# Side-chain requirements of a nanobody against an integration host factor-like protein

The nanobody studied here covers a compact surface on an integration host factor-like helix-two turn-helix domain-containing protein. At its centre is a short loop of glycine, serine, tyrosine and serine, flanked by helical segments that each present an aspartate.

Target sequence: MIPNLTTEQRRANLEKAKAARQRRAAILKGVADGSYSVPDVLNMAGTDDAVARMKVFTLIKAAPGYGFARTQQTMKRLHIAESRRIRGLGANQRAALVEAFS

Starting nanobody (VHH): EVQLVESGGGLVQPGGSLRLSCAASGFTFSDYAMSWVRQAPGKGLEWIGRIFIGGSANYNPSLQSLVTISRDNSKNTLYLQMNSLRAEDTATYYCARNKKGNGGVLDYWGQGTTVTVSS

Predicted starting complex, target first:
């Protein structure tokens, strides 16, 4: 059952989605330029829903030295599905990812 | 004005430990990654490591077993813990701020503190 949304509710939802995309883009830029580490971003996800919904693949690929192939290889080695989001990481997978980027 | 002031240097015996501090002022410390760099007498600059905004750190692989970088944002202070020091660790140790937007560039430096490792 899909709830009825008012025009105001739809506009608010679109602004929230835009803000989340902007937040994720800013975080990824910080990973690329060395302001944030991958472990930093994993920690942020505990209190930042926009970050928690980020794909792990997207996060790793933003790190300096990580192109598509190296990211894919790392995800495979750590047993993390390519579609996995940060909020969906198991404890062992999270620990392994932190270790790989320490 | 941005200021970084290192302290805690001095004479230490081989095998000893030392903790250096860097007091930061004139900017929002918690918004910046921070680095330690050293320069041995007559040598070039050697990057030690960087602590990121979120508190994790990475290190020059050759120094990783000897050093730990930490920060206390409530005190605007960066720390460098050094263990198992050797004569070759004798150097001037600098605190530096990583530039926003280009974290590989160090835009402000402290005056340095000298560590001498000698019997």
């Amino acid at each position: 059952m899909i709830p009825n949304l008012t025009t105001e509710q739809r506009r608010a939802n679109l602004e929230k989605a835009k803000a989340a995309r902007q937040r994720r883009a800013a975080i990824l830029k910080g990973v690329a330029d060395g302001s944030y580490s991958v472990p930093d971003v994993l920690n942020m996800a505990g209190t930042d829903d926009a970050v928690a919904r980020m794909k792990v693949f997207t996060l790793i690929k933003a790190a300096p030295g990580y192109g598509f192939a190296r990211t894919q290889q790392t995800m495979k080695r750590l047993h993390i599905a390519e579609s996995r989001r940060i909020r969906g990481l198991g404890a062992n997978q999270r620990a392994a990812l932190v270790e790989a980027f320490s | 004005e941005v200021q970084l002031v290192e302290s805690g240097g001095g004479l230490v015996q081989p095998g000893g430990s030392l903790r250096l501090s860097c007091a930061a002022s004139g900017f929002t410390f918690s918004d910046y990654a921070m680095s330690w760099v050293r320069q041995a007498p007559g040598k070039g600059l050697e990057w030690i490591g960087r602590i990121f905004i979120g508190g994790s750190a990475n290190y020059n692989p050759s120094l990783q077993s000897l050093v730990t970088i930490s920060r206390d944002n409530s005190k605007n202070t960066l720390y460098l813990q050094m263990n198992s020091l050797r004569a070759e660790d004798t150097a001037t140790y600098y605190c530096a701020r990583n530039k926003k937007g280009n974290g590989g560039v160090l835009d402000y430096w402290g005056q340095g503190t000298t560590v001498t490792v000698s019997s």

Residues are numbered sequentially along each chain, not by an antibody scheme. All structures and judgements of binding below come from prediction, and none has been measured.

Initially, the binder's CDR2 loop supplies most contacts. Its Phe52 lies along target Gly34, Ser35, Tyr36 and Ser37, with Ile53 alongside. Binder Gly54 and Ser56 hydrogen-bond to target Asp40, while the backbones of CDR3 Gly101 and Gly103 bond to target Asp33. Each candidate is made from, and compared with, the best design so far, called the template.

## I53V

Set against the starting template, I53V is predicted to bind much more strongly. Like isoleucine, binder Val53 forms a main-chain hydrogen bond with target Ser35 and rests against Ser35 and Tyr36. The differences appear in CDR3, around target Asp33: binder Lys100 gains packing, Gly101 now bonds to the aspartate's backbone, and Gly103 loses its bond. Removing one carbon may let the binder seat itself differently. This candidate becomes the template.

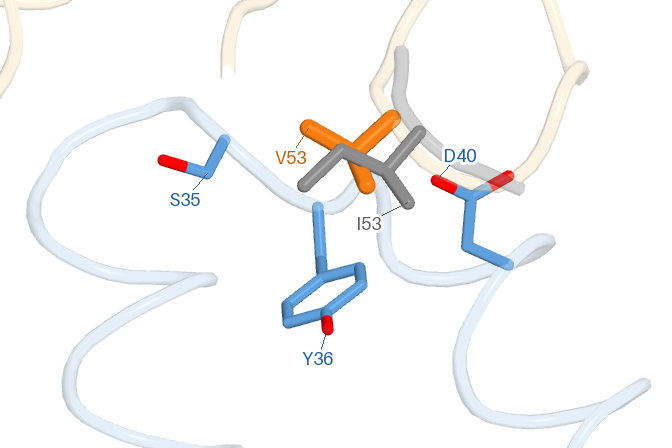
I53V beside target Ser35, Tyr36 and Asp40, with the old side chain in gray, the new one in orange and target residues in blue. The close-ups each come from a single predicted structure, whose polar contacts are dashed; the discussion ignores those that don't recur across predictions.

## F52L+G101S

F52L+G101S probably leaves the binder holding the target far less tightly, according to the prediction. In the template, binder Phe52 spans the target loop and Gly101 bonds to target Asp33, but the candidate has no reliable placement. Losing the flat ring or the flexibility of glycine could each be responsible. Neither mutation is kept.

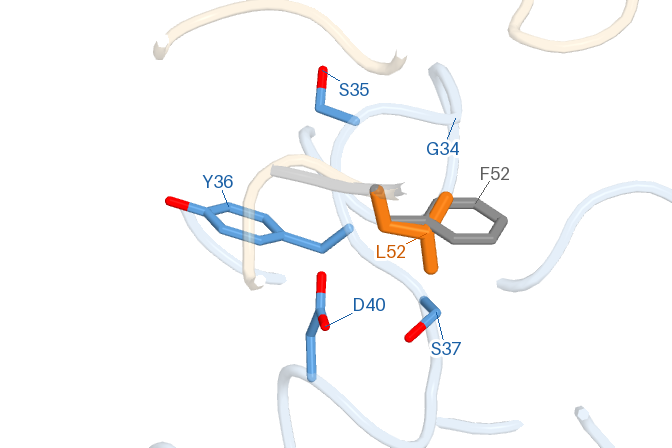
F52L, overlaid on the template's pose, with target Gly34, Ser35, Tyr36, Ser37 and Asp40.

## A33Y+K100Y

With the template as the baseline, A33Y+K100Y sharply lowers predicted affinity. Binder Ala33, in CDR1, only grazes target Gly34 and Ser35, while binder Lys100 leans on target Asp33. With both tyrosines present, no dependable complex emerges. Crowding in CDR1 and loss of a positive charge beside the aspartate are both plausible causes. The template is unchanged.

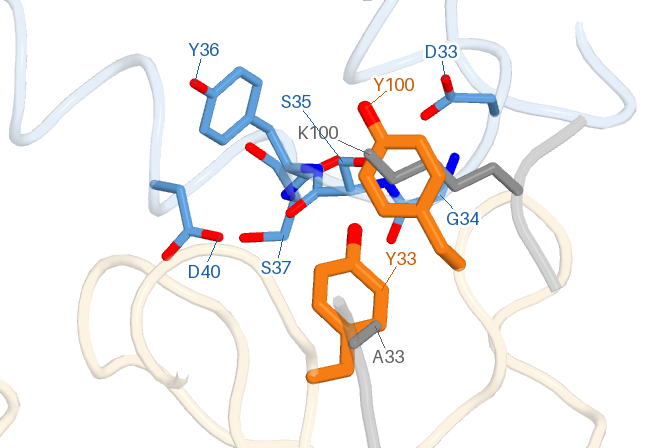
A33Y+K100Y with target Asp33 through Ser37 and Asp40.

## A33P+F52Y

Once A33P+F52Y is introduced, the nanobody is predicted to become a much tighter binder. Its Pro33 settles against target Ser35, which alanine only brushed, and its Tyr52 covers the same target residues as phenylalanine. Proline may stiffen CDR1 while filling a small gap, and tyrosine adds a hydroxyl without sacrificing the ring. Their contributions cannot be separated, and both pass into the new template.

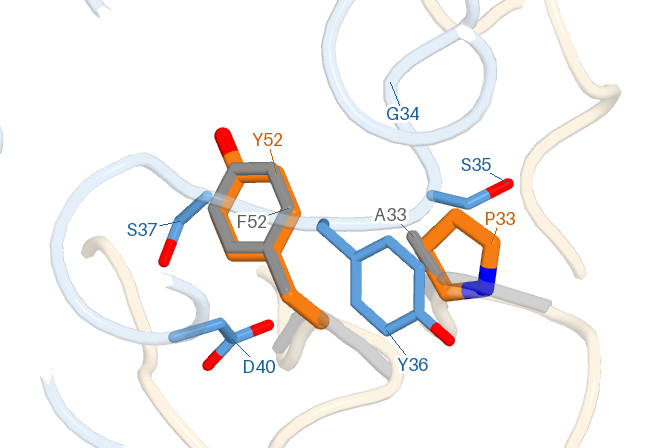
A33P+F52Y with target Gly34 through Ser37 and Asp40.

## G54N+N58Q

Compared with the template, G54N+N58Q is far weaker in computed binding. Before mutation, the backbone of binder Gly54 bonds to target Asp40, and binder Asn58 skims target Phe101 and Ser102. Afterwards the binding geometry is uncertain. Glycine may allow a CDR2 turn that larger residues disfavor, although N58Q could also contribute. The pair is discarded.

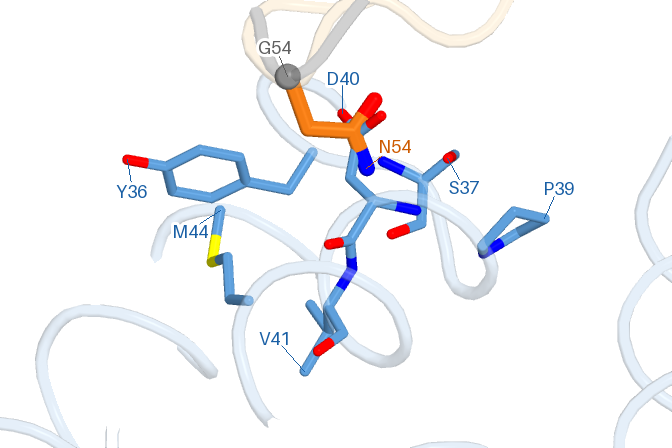
G54N, superimposed on the template's pose, near target Tyr36, Ser37, Pro39, Asp40, Val41 and Met44.

## Y52M+V53F

Y52M+V53F is expected to leave the binder much less tightly bound. Binder Tyr52 and Val53 together cover the target's central loop, and their replacements yield no trustworthy pose. Flexible methionine may substitute poorly for a ring, and phenylalanine may be too large where even isoleucine fares worse than valine. The template stands.

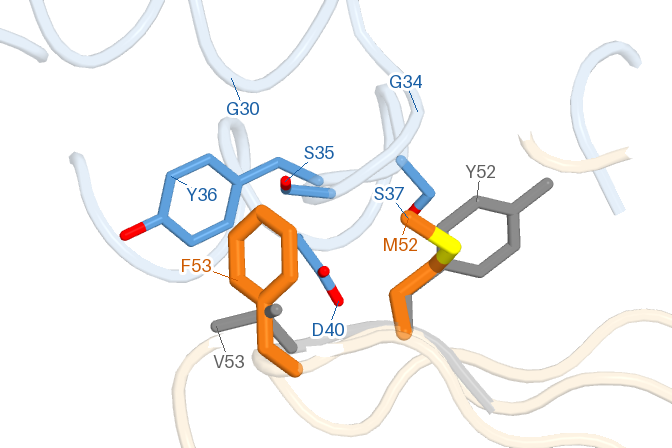
Y52M+V53F, placed on the template's pose, with target Gly30, Gly34 through Ser37 and Asp40.

## S56R

Relative to the template, S56R greatly lowers modelled affinity. Binder Ser56 hydrogen-bonds through its hydroxyl to target Ser37 and Asp40, and through its backbone to Asp40. The arginine candidate cannot be placed with confidence and is dropped. Although a positive charge might seem suited to an aspartate, this position apparently needs a short side chain that can bond at close range.

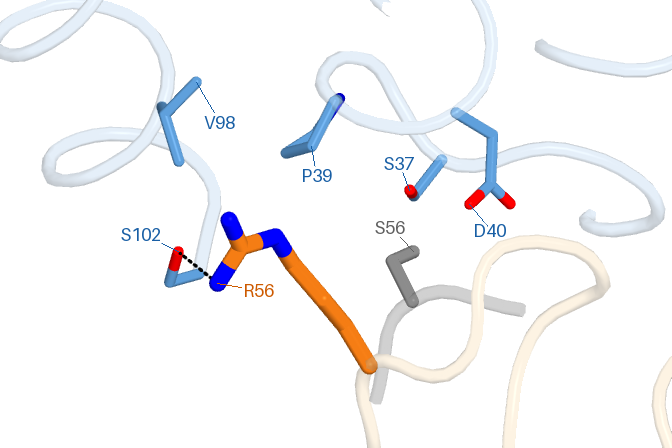
S56R with target Ser37, Pro39, Asp40, Val98 and Ser102.

## Y52F+V53I

With Y52F+V53I in place, the nanobody becomes a much weaker binder in the prediction. Both mutations restore starting residues. Binder Ile53 keeps valine's contacts, but Phe52 lacks tyrosine's packing against target Ser35, and binder Lys100 loses its contact with target Asp33. Binder Pro33 evidently cannot sustain the earlier gains by itself. The template keeps Tyr52 and Val53.

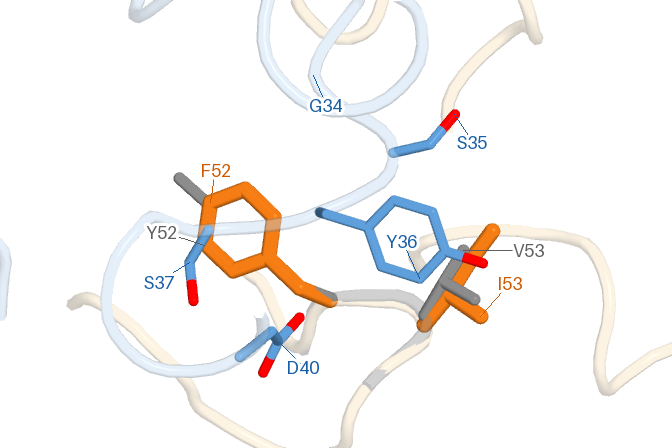
Y52F+V53I with target Gly34 through Ser37 and Asp40.

## G54L+K100P

Against the template, G54L+K100P is predicted to be far weaker. Binder Leu54 reaches target Tyr36, Asp40 and Met44, but glycine's backbone hydrogen bond to Asp40 disappears. Binder Pro100 still touches target Asp33, though without lysine's charge and with a more constrained backbone. Either change could outweigh the added packing, and neither is retained.

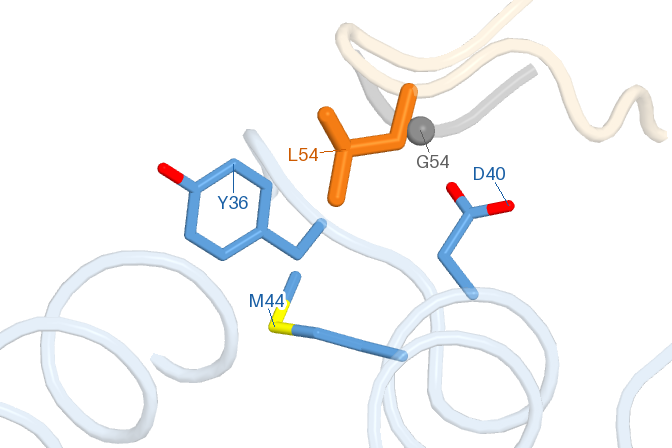
G54L with target Tyr36, Asp40 and Met44.

## P33Y+G101H

P33Y+G101H probably loosens binding a great deal, judging by the computed result. It replaces binder Pro33, which rests on target Ser35, and binder Gly101, which pairs with the backbone of target Asp33. No well-defined complex results, as in the earlier candidates with tyrosine at binder position 33 or serine at 101. Space may be limited at both sites, but neither is tested alone. The template remains.

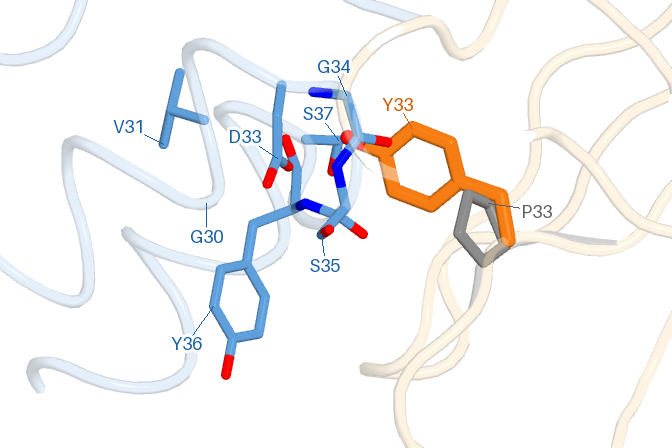
P33Y, overlaid on the template's pose, with target Gly30, Val31 and Asp33 through Ser37.

## D31K+S56M

Taking the template as the baseline, D31K+S56M markedly lowers expected affinity. Binder Asp31, in CDR1, is only marginally in contact with target Ser35, whereas binder Ser56 bonds to target Ser37 and Asp40. The candidate's pose is unresolved. Loss of the serine hydroxyl would agree with the S56R result, although the charge reversal cannot be excluded as a cause. Both mutations are set aside.

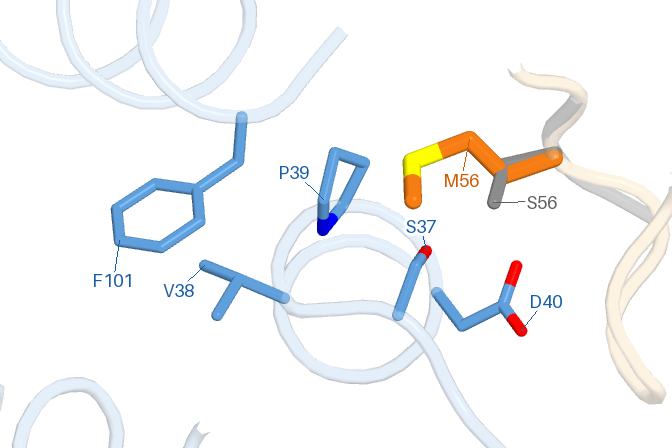
S56M, superimposed on the template's pose, with target Ser37 through Asp40 and Phe101.

## V53T

Once V53T is introduced, the nanobody is modelled as a far weaker binder. Its Thr53 preserves valine's packing and main-chain bond, and even adds a hydrogen bond to the backbone of target Ser35. The contacts therefore do not explain the loss. Since the two residues are similar in shape, one possibility is that stripping water from the hydroxyl costs more than the new bond returns. Val53 stays.

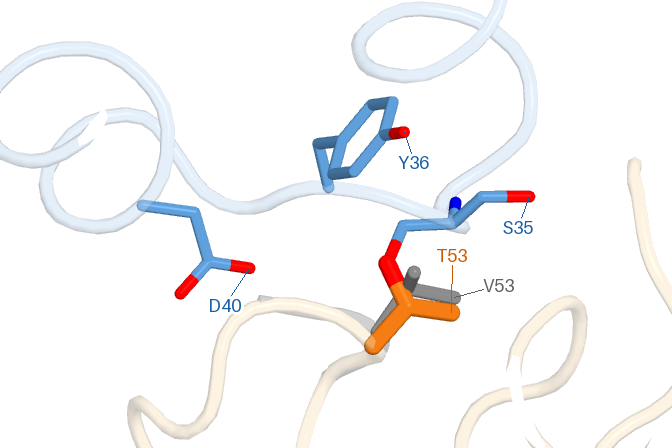
V53T with target Ser35, Tyr36 and Asp40.

## D31S+G55Y

D31S+G55Y and the template are roughly equivalent in predicted binding. Before and after mutation, binder position 31 only brushes target Ser35, and binder position 55 only brushes target Asp40. Both seem to lie at the rim, where a lost charge or an added ring can be accommodated. With no clear gain, the template is retained.

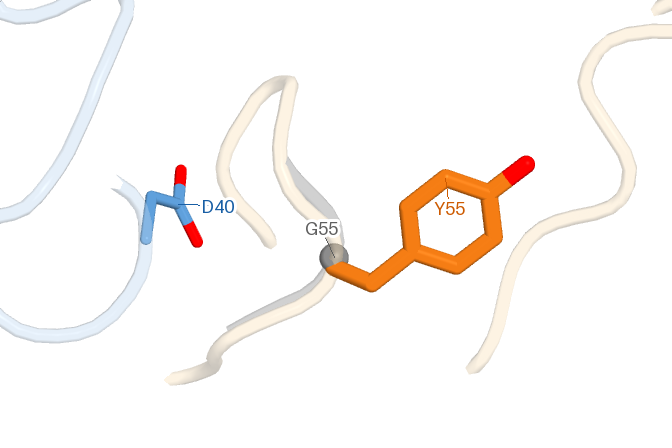
G55Y beside target Asp40.

## Y52W

Y52W is likely, on the prediction, to leave the binder less tightly bound. Binder Trp52 still lies against target Ser35, Tyr36 and Ser37, but exchanges packing on Gly34 for a hydrogen bond to its backbone. Binder Lys100 also loses its hold on target Asp33. The larger ring may shift the binder enough to disturb CDR3. Tyr52 is kept.

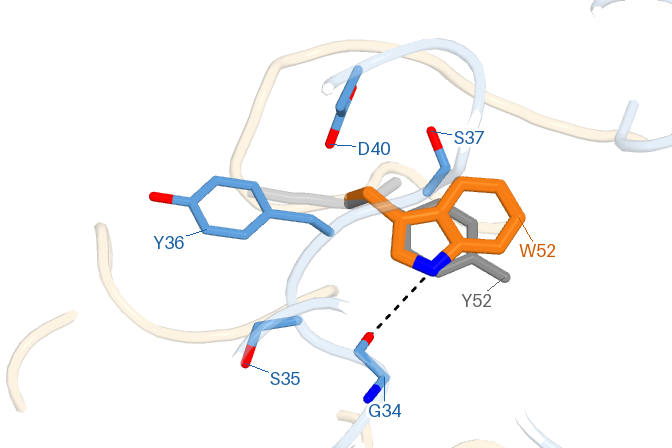
Y52W with target Gly34 through Ser37 and Asp40.

## V53T+K100R

From the template's baseline, V53T+K100R lowers computed affinity steeply. The template's Val53 meets target Ser35 and Tyr36, and its Lys100 meets target Asp33, but the candidate finds no convincing pose. V53T alone already carries a large penalty. Arginine preserves the positive charge yet fails to compensate, and its own effect remains unknown. Neither mutation is adopted.

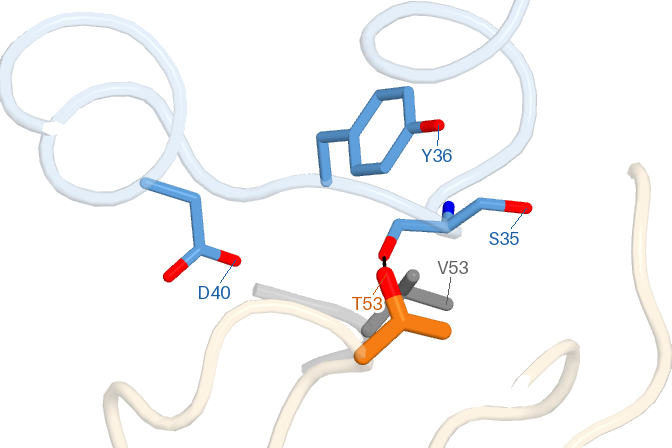
The V53T mutation of this pair, with target Ser35, Tyr36 and Asp40.

## V53I

On introducing V53I, the nanobody becomes a much weaker predicted binder. Its Ile53 makes the same contacts with target Ser35 and Tyr36 as valine, yet binder Lys100 again ceases to pack against target Asp33. This mirrors I53V and suggests that the extra carbon alters seating beyond CDR2. It could also account for the Y52F+V53I result, leaving the value of the tyrosine hydroxyl unsettled. Valine remains in the template.

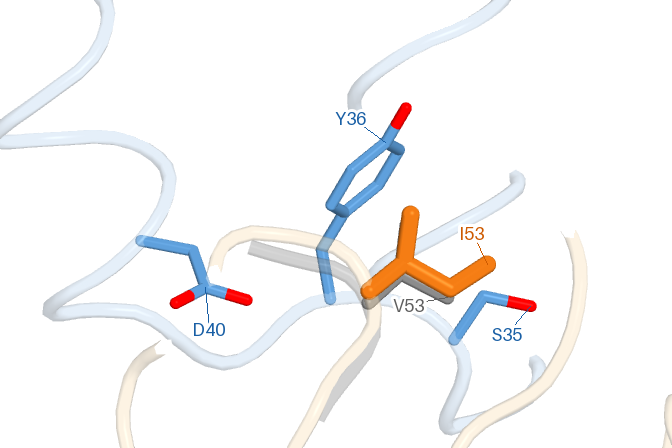
V53I with target Ser35, Tyr36 and Asp40.

## A57T+G103L

Compared with the template, A57T+G103L is stronger in predicted binding. Binder position 57 makes no persistent target contact as either alanine or threonine. In CDR3, however, Leu103 reaches target Gly34, where the template's Gly103 has no lasting contact. Lacking a side chain, the target glycine leaves backbone open for leucine to cover. This is a plausible source of the gain, though Thr57 could act indirectly. Both mutations enter the template.

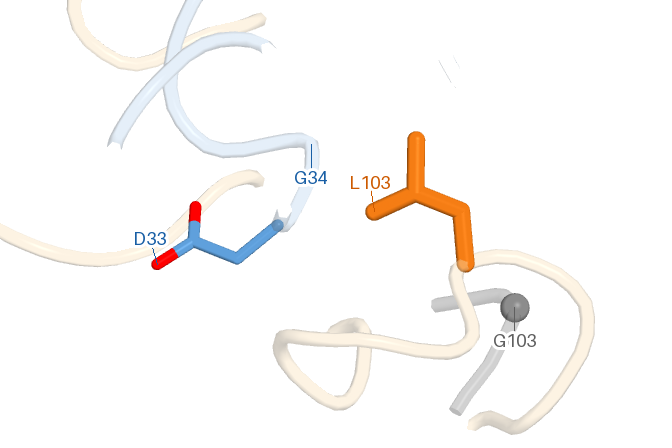
G103L with target Asp33 and Gly34.

## G54L

G54L is expected to leave the binder gripping the target less tightly than the new template does. Binder Leu54 again trades the backbone bond to target Asp40 for packing against Tyr36, Asp40 and Met44. Elsewhere, binder Asn58 gains a hydrogen bond to the backbone of target Phe101, while binder Pro33 loses its packing on target Ser35. The new contacts apparently do not repay those lost, and Gly54 is kept.

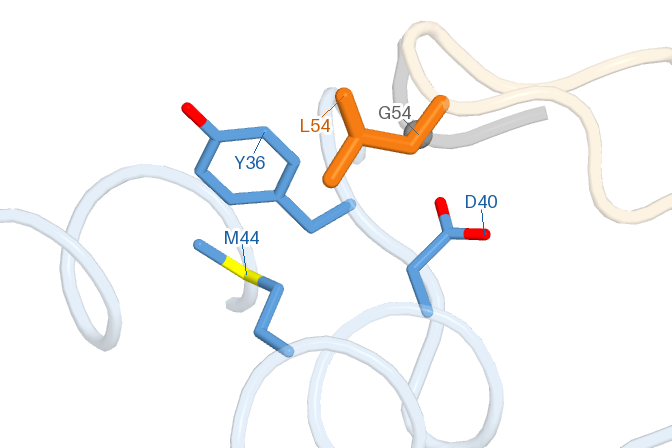
G54L beside target Tyr36, Asp40 and Met44.

## The design carrying A33P+F52Y+I53V+A57T+G103L

The best design overall is the template established by A57T+G103L. It is predicted to bind far more strongly than the starting nanobody, and its interface is modelled with confidence.

Final sequence: EVQLVESGGGLVQPGGSLRLSCAASGFTFSDYPMSWVRQAPGKGLEWIGRIYVGGSTNYNPSLQSLVTISRDNSKNTLYLQMNSLRAEDTATYYCARNKKGNLGVLDYWGQGTTVTVSS

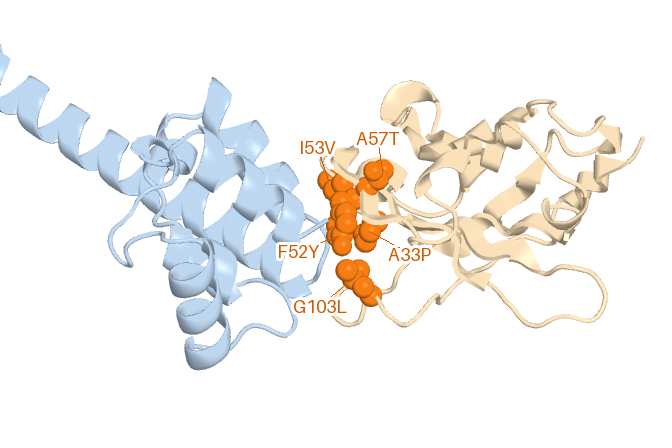
The whole final complex, with the target in pale blue, the binder in pale orange and side chains that differ from the start as orange spheres.

## What the target asks of a binder

The predictions favor a closely fitted CDR2. Binder position 52 suits a single aromatic ring, finally a tyrosine lying on target Gly34, Tyr36 and Ser37. Binder position 53 suits the small, nonpolar valine, which bonds through its backbone to target Ser35 and packs against Ser35 and Tyr36. Binder Gly54 and Ser56 are best left small, preserving their hydrogen bonds to target Asp40 and, for the serine, to target Ser37.

Around this core, the favored binder places Pro33 on target Ser35, Lys100 and the Gly101 backbone at target Asp33, and Leu103 over target Gly34. These preferences are less certain because they rest on paired mutations. Binder positions 31 and 55 appear more tolerant, accepting serine and tyrosine together.

The predictions disfavor tryptophan at binder position 52, extra bulk or polarity at 53, leucine at 54 and long side chains at 56. Paired mutations also caution against removing the ring at 52, placing tyrosine at 33 or replacing Gly101. On this surface, an added hydrogen bond or a broader contact does not by itself improve predicted binding, and the favored additions are those that leave the fit of CDR2 intact.